The target was an Actinomycetes polyketide cyclase/dehydrase/lipid transport protein.

Target sequence: MNVVLTGKLTVARPPEQAFELFTARGEERWVPGWQPRFPAPAPDDSAPGTVFETSADGRTTTWVVADRTPGRRVRYARVLPGVTAGTVTVELAEGAGGHSDVTVTYELTALTAAAEPELREFAAGYAGMLRHWSDAIAAALTEMDGGE

Starting minibinder sequence: MSPSVRAYRRLRRAARLFQRGKISRREFLRAYRAYLRASGLEDYSTEESFRAFLYFLFPPALERFRDD

Modelled complex:
Amino acid sequence: MNVVLTGKLTVARPPEQAFELFTARGEERWVPGWQPRFPAPAPDDSAPGTVFETSADGRTTTWVVADRTPGRRVRYARVLPGVTAGTVTVELAEGAGGHSDVTVTYELTALTAAAEPELREFAAGYAGMLRHWSDAIAAALTEMDGGE
Amino acid sequence: MSPSVRAYRRLRRAARLFQRGKISRREFLRAYRAYLRASGLEDYSTEESFRAFLYFLFPPALERFRDD
């Protein structure tokens, strides 16, 4: 089972600034509980070849930065062993009023038949997830501006 | 601050309180539904959608939610 899921959100920053929200460390600003761990030193955490790990629900995902165009695009390969593997691509374009139009694409393959129900549920909820991302990012940006 | 962002901030606080055992599962779900109403996402009110939401944004709350 393979899915290709594309959705869009708007970020209230120009692409060069908005890009920084989608790096491994940048996601800490708006994803509660996101704690990337770097097995090797990674001062540039979006450099192609960078490896990091995250954990959720007792499971560890390994991420590798596959490619990057600063301020415009970053692509991750990701593996959740025994569950899913694939890519996440974030692309940014200049939008209206100094905002960014952000396109997020998940391409995932279920690694076992037992993982297929979870992948179907992820696919069914994908558009809602991106709306949640948009509100989480907006909250974080307001807090940065307001000193919360 | 838009109503959806304000409701998201309340939901984020509810998630942290739930992780700490300070509010019930039902109180947490009420905050989620209030957020869905404020954001126009009532179609995402299923438990499956809520678990997916927690998985990405609030993983420790997901662990506790399944234990309750």

All structures and binding effects described here were computed with a model rather than measured.

## Mutant 1

The binder mutations L41Y and F53L were together predicted to be neutral, so the starting design remained the baseline. Loop residue 41 still lay against target R131, and residue 53 in helix 3 against target H132, suggesting some tolerance for exchanging aliphatic and aromatic side chains.

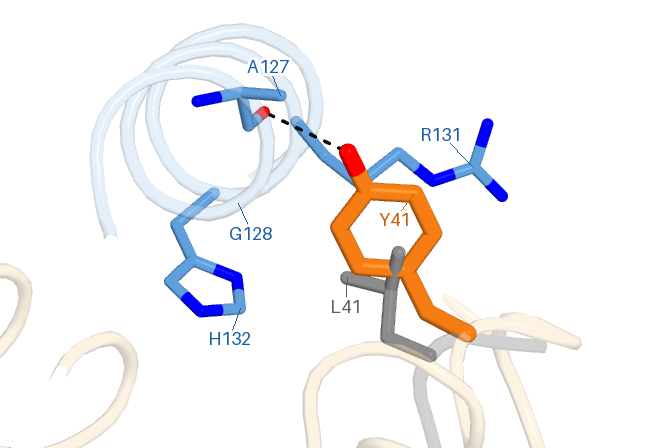
L41Y near target R131 and H132, with the old side chain gray, the new one orange and target residues blue. These views use one predicted model apiece and draw its polar contacts as dashes; some don't hold up in repeat predictions, and the text doesn't count them.

## Mutant 2

S4Q with E63T ranked far worse than the baseline. S4 in helix 1 had hydrogen-bonded to target D135, while E63 had only grazed target D57 and G58. The mutant could not be placed reliably, leaving the cause unresolved.

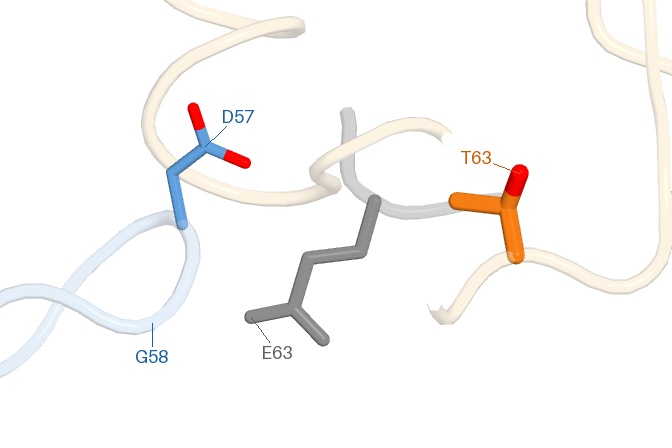
E63T near target D57 and G58, with the mutant overlaid on the earlier pose.

## Mutant 3

S4R, R9K, F53N and L62Y were expected to hurt. R4 formed a salt bridge with target D135 but brought positive charge close to target R131. K9 kept the salt bridge to target E143 and lost that to E148. N53 exchanged packing against target H132 for a hydrogen bond to the M129 backbone, while Y62 still met target D57. Repulsion and lost packing may have outweighed the new polar contacts.

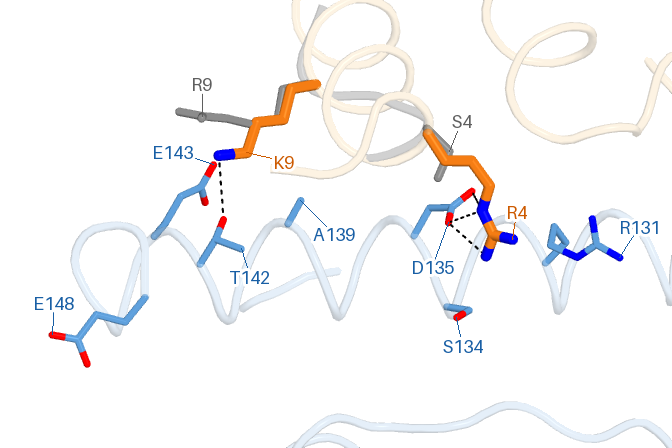
R9K and S4R with target R131, D135, E143 and E148.

## Mutant 4

Y32H with P59D was predicted to be deleterious. Binder residue 32 remained marginal to the interface. P59 in helix 4 had rested against target G33 and A56; aspartate lost both contacts and approached target D57, probably adding charge repulsion.

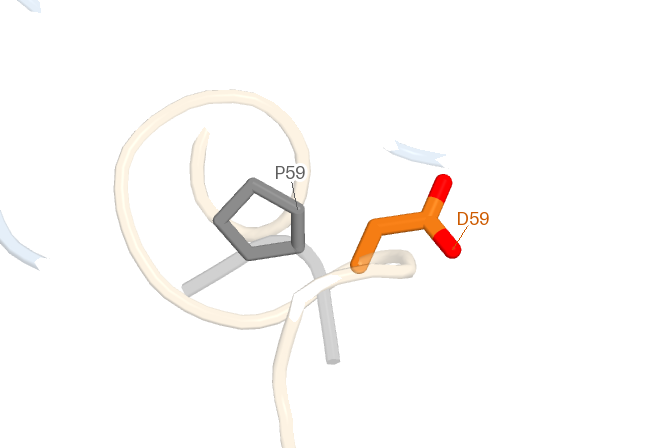
P59D, with the earlier binder overlaid on the new pose and no target residue near enough to draw.

## Mutant 5

Combining S4K, V5W, Y8M and L41A ranked far worse. The original residues had engaged target R131, D135, A136, A138 and A139 along one helix. Tryptophan may have been too bulky against the alanines, but no dependable pose emerged to test that idea.

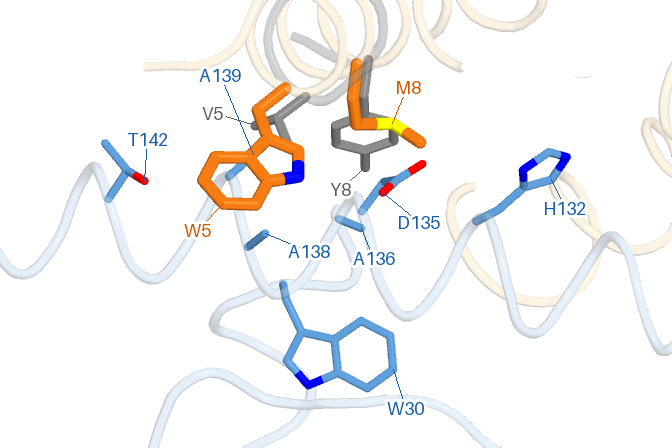
Y8M and V5W with target D135, A136, A138 and A139.

## Mutant 6

R12N and R51N were predicted to be strongly deleterious. The short, uncharged N12 lost arginine's contact with target P32 and its salt bridge to E143, and binder R9 also lost its bridge to E143. N51 gained a hydrogen bond to target E121, apparently too little to offset the loosening of helix 1.

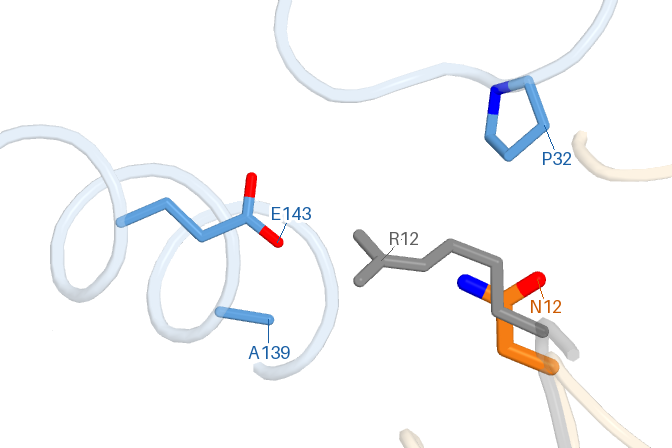
R12N with target P32, A139 and E143.

## Mutant 7

S39A, E48R, A52F and F56Y ranked better and became the new baseline. In helix 3, A52 had made no consistent contact, whereas F52 reached target F122, G125 and M129. Y56 contacted target F122 and M129 in place of W133. R48 put a positive side chain rather than a negative one beside target E121, and A39 gave up a hydrogen bond to target R131. Covering the nonpolar patch plausibly helped, although no mutation was tested alone.

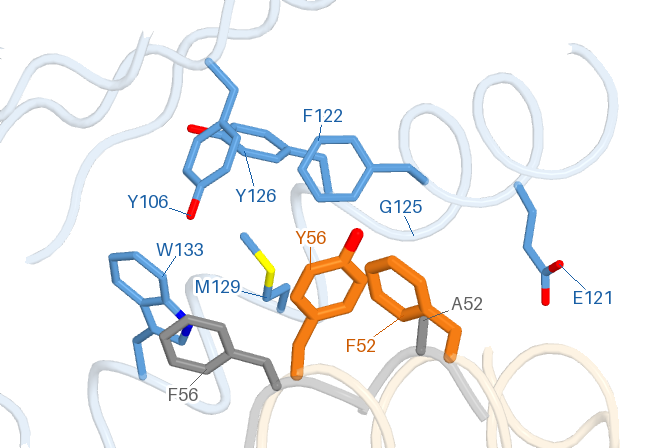
F56Y and A52F with target F122, G125, M129 and W133.

## Mutant 8

Y55R with F58Y was predicted to be beneficial, and both were carried into the baseline. R55 traded tyrosine's contacts with target A56, D57 and R59 for a salt bridge to target E118, despite lying near the positive R59. Binder Y56 gained a hydrogen bond to E118 as well, and Y58 stayed against target P32. Engaging this glutamate twice was a likely source of the gain.

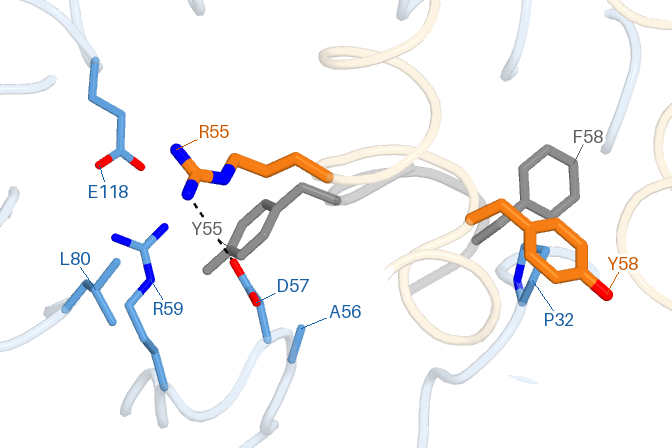
Y55R and F58Y with target P32, R59 and E118.

## Mutant 9

R9L, F52S, R55Y and L57N ranked worse than this baseline. L9 could not form the salt bridge to target E143, and S52 lost target F122, G125 and M129. Y55 recovered its earlier contacts, but both links to target E118 disappeared. N57 hydrogen-bonded to target H132 while losing M129. Any of these losses could have contributed.

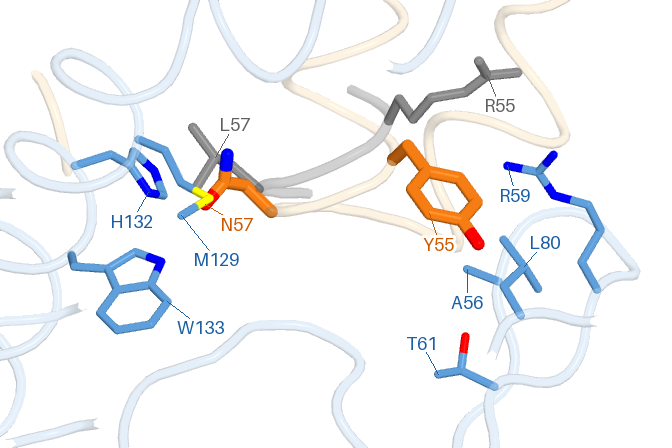
R55Y and L57N with target A56, R59, M129 and H132.

## Mutant 10

S4A, Y8E, A39N and Y44W were expected to hurt severely. A4 lost the hydrogen bonds to target R131 and D135, and E8 lost tyrosine's broad contact with target H132, D135, A136 and A139. The binder adopted a different pose, with N39 against target G128 and H132, and W44 moved from target G128 to P32, H132 and A136. Helix 1 had probably helped fix the original orientation.

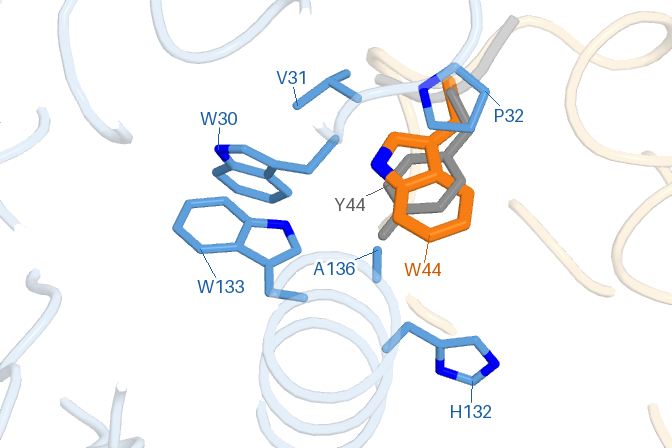
Y44W with target P32, H132 and A136, the earlier binder overlaid on the new pose.

## Mutant 11

A15S with L62V ranked far worse. Residue 15 had no lasting target contact before or after, and V62 still touched target D57. The salt bridge from binder R55 to target E118 disappeared, but contacts at the mutated positions did not explain so large a drop.

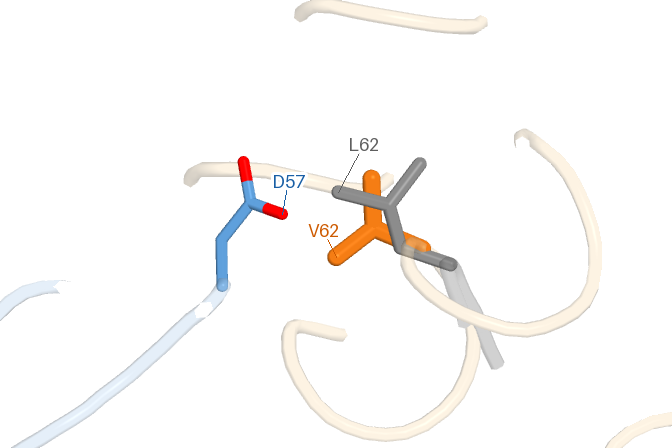
L62V beside target D57.

## Mutant 12

R9A, Y35F, F53T and P59N were predicted to be highly deleterious. The replaced residues had contacted target A56, H132, D135, A139 and E143. Alanine lacked the charge for E143, and phenylalanine lacked the hydroxyl with which Y35 in helix 2 had bonded to D135. The mutant's placement was too uncertain to assign a cause.

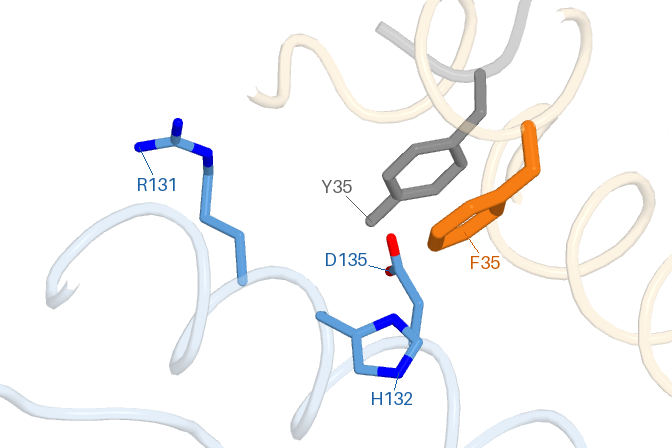
Y35F with target R131, H132 and D135.

## Mutant 13

Y8F, F52H, Y56F and Y58F together ranked much worse. F8 lost target H132, and the more polar H52 retained only target E121. F56 lost the hydrogen bond to target E118 and shifted from F122 to M129, while F58 stayed against target P32. Weaker coverage of the F122 patch and the missing hydroxyls at 8 and 56 were plausible causes.

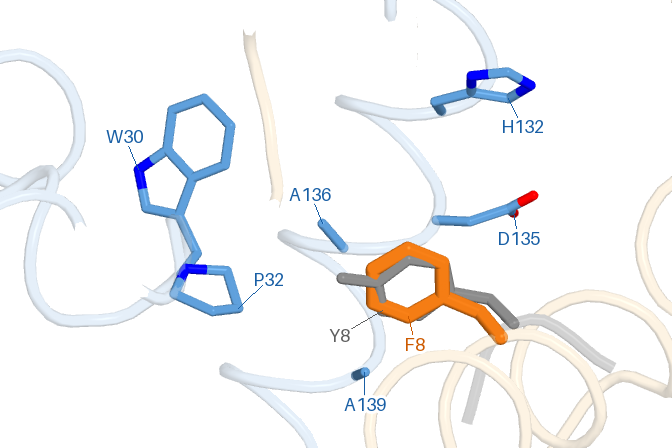
Y8F with target H132, D135, A136 and A139.

## Mutant 14

F52L, Y58S, P59M and P60D were expected to hurt greatly. L52 reached only target E121, suggesting that hydrophobicity alone could not replace the ring. S58 and D60 lost their contacts with the target's P32–G33 loop, and M59 hardly reached target A56. The pose shifted, breaking both links to target E118 and binder R12's salt bridge to E143.

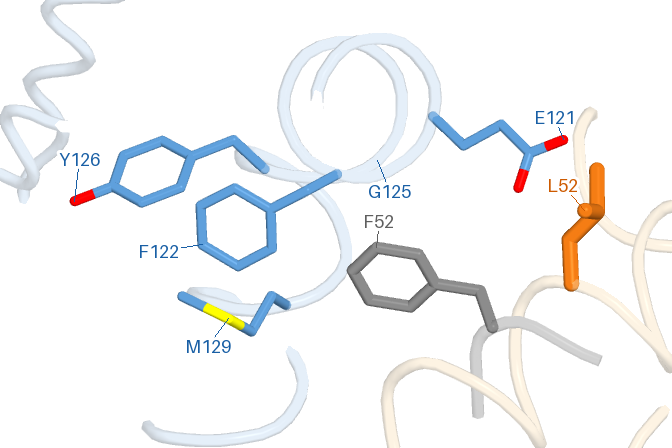
F52L with target E121, F122, G125 and M129.

## Mutant 15

R9K, L41I, L57Y and P60D ranked worse. K9 preserved the salt bridge to target E143, I41 gained contact with target G128, and Y57 hydrogen-bonded to target W133. However, both Y57 and binder F52 lost target M129, F52 also lost G125, and D60 lost target P32 and G33. The nonpolar losses apparently outweighed the additions.

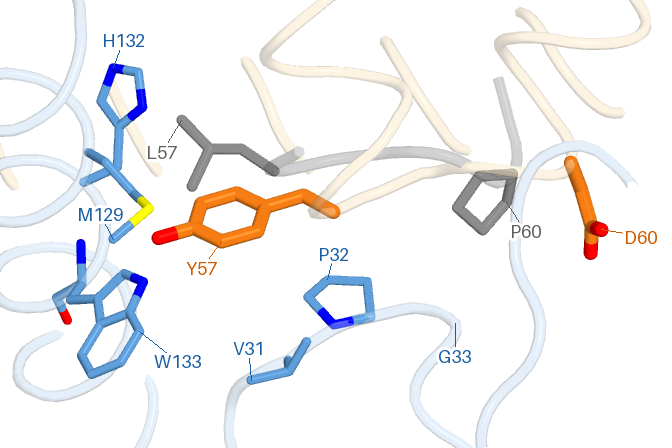
L57Y and P60D with target P32, G33, M129 and W133.

## Mutant 16

R9I with L62V was predicted to be deleterious. I9 kept contact with target A139 but lost the salt bridge to E143, a likely cost, while V62 again touched target D57. The drop was smaller than in mutant 11, hinting that L62V alone had not caused that larger one.

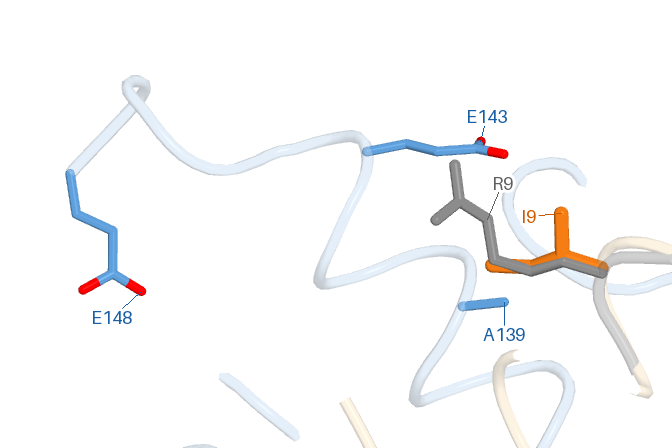
R9I with target A139, E143 and E148.

## Mutant 17

R51H with Y58F was predicted to be neutral and was not retained. H51 added a hydrogen bond to target E121, where arginine had made no persistent contact. F58 lay against target P32 as tyrosine had, suggesting that the hydroxyl mattered little and that mutant 8 owed more to Y55R.

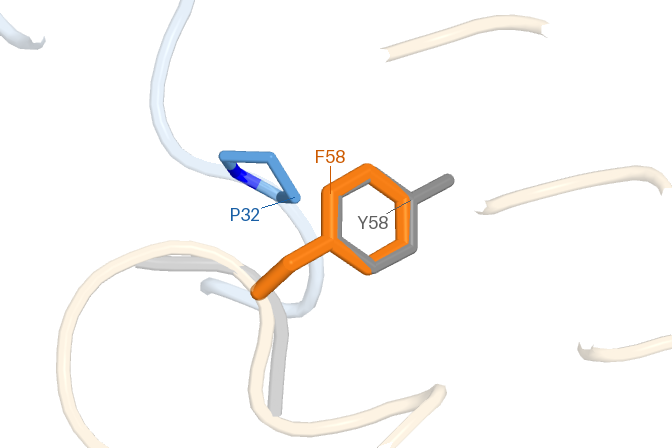
Y58F beside target P32.

## Final design and target preferences

Mutant 8 was the best design overall, carrying S39A, E48R, A52F, Y55R, F56Y and F58Y. It ranked far better than the start, and its interface was predicted with confidence.

Final sequence: MSPSVRAYRRLRRAARLFQRGKISRREFLRAYRAYLRAAGLEDYSTERSFRFFLRYLYPPALERFRDD

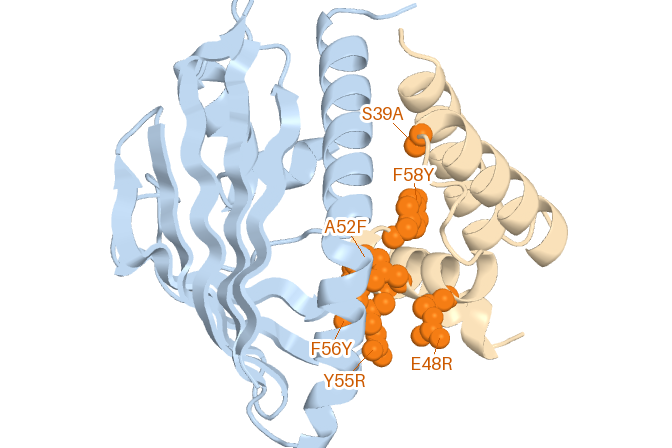
The final complex, with the target pale blue, the binder pale orange and side chains differing from the start as orange spheres.

Because mutations were always tested in groups, preferences at single positions remained inferences. In binder helix 3, the predictions favored phenylalanine at 52 over target F122, G125 and M129, leucine at 57 against M129 and H132, and R55 and Y56 paired with E118. Along the target helix from G128 to E143, they favored binder S4 and Y35 as hydrogen-bond partners for D135, V5 and Y8 against the alanines, and arginines at 9 and 12 for E143. Beside target P32, G33 and A56, they favored an aromatic ring at binder position 58 and prolines at 59 and 60.

The predictions disfavored smaller or more polar replacements for F52, removing the positive charge at 9 or 12, and placing acidic residues at 8, 59 or 60. New hydrogen bonds did not rescue mutants that had lost established packing or salt bridges.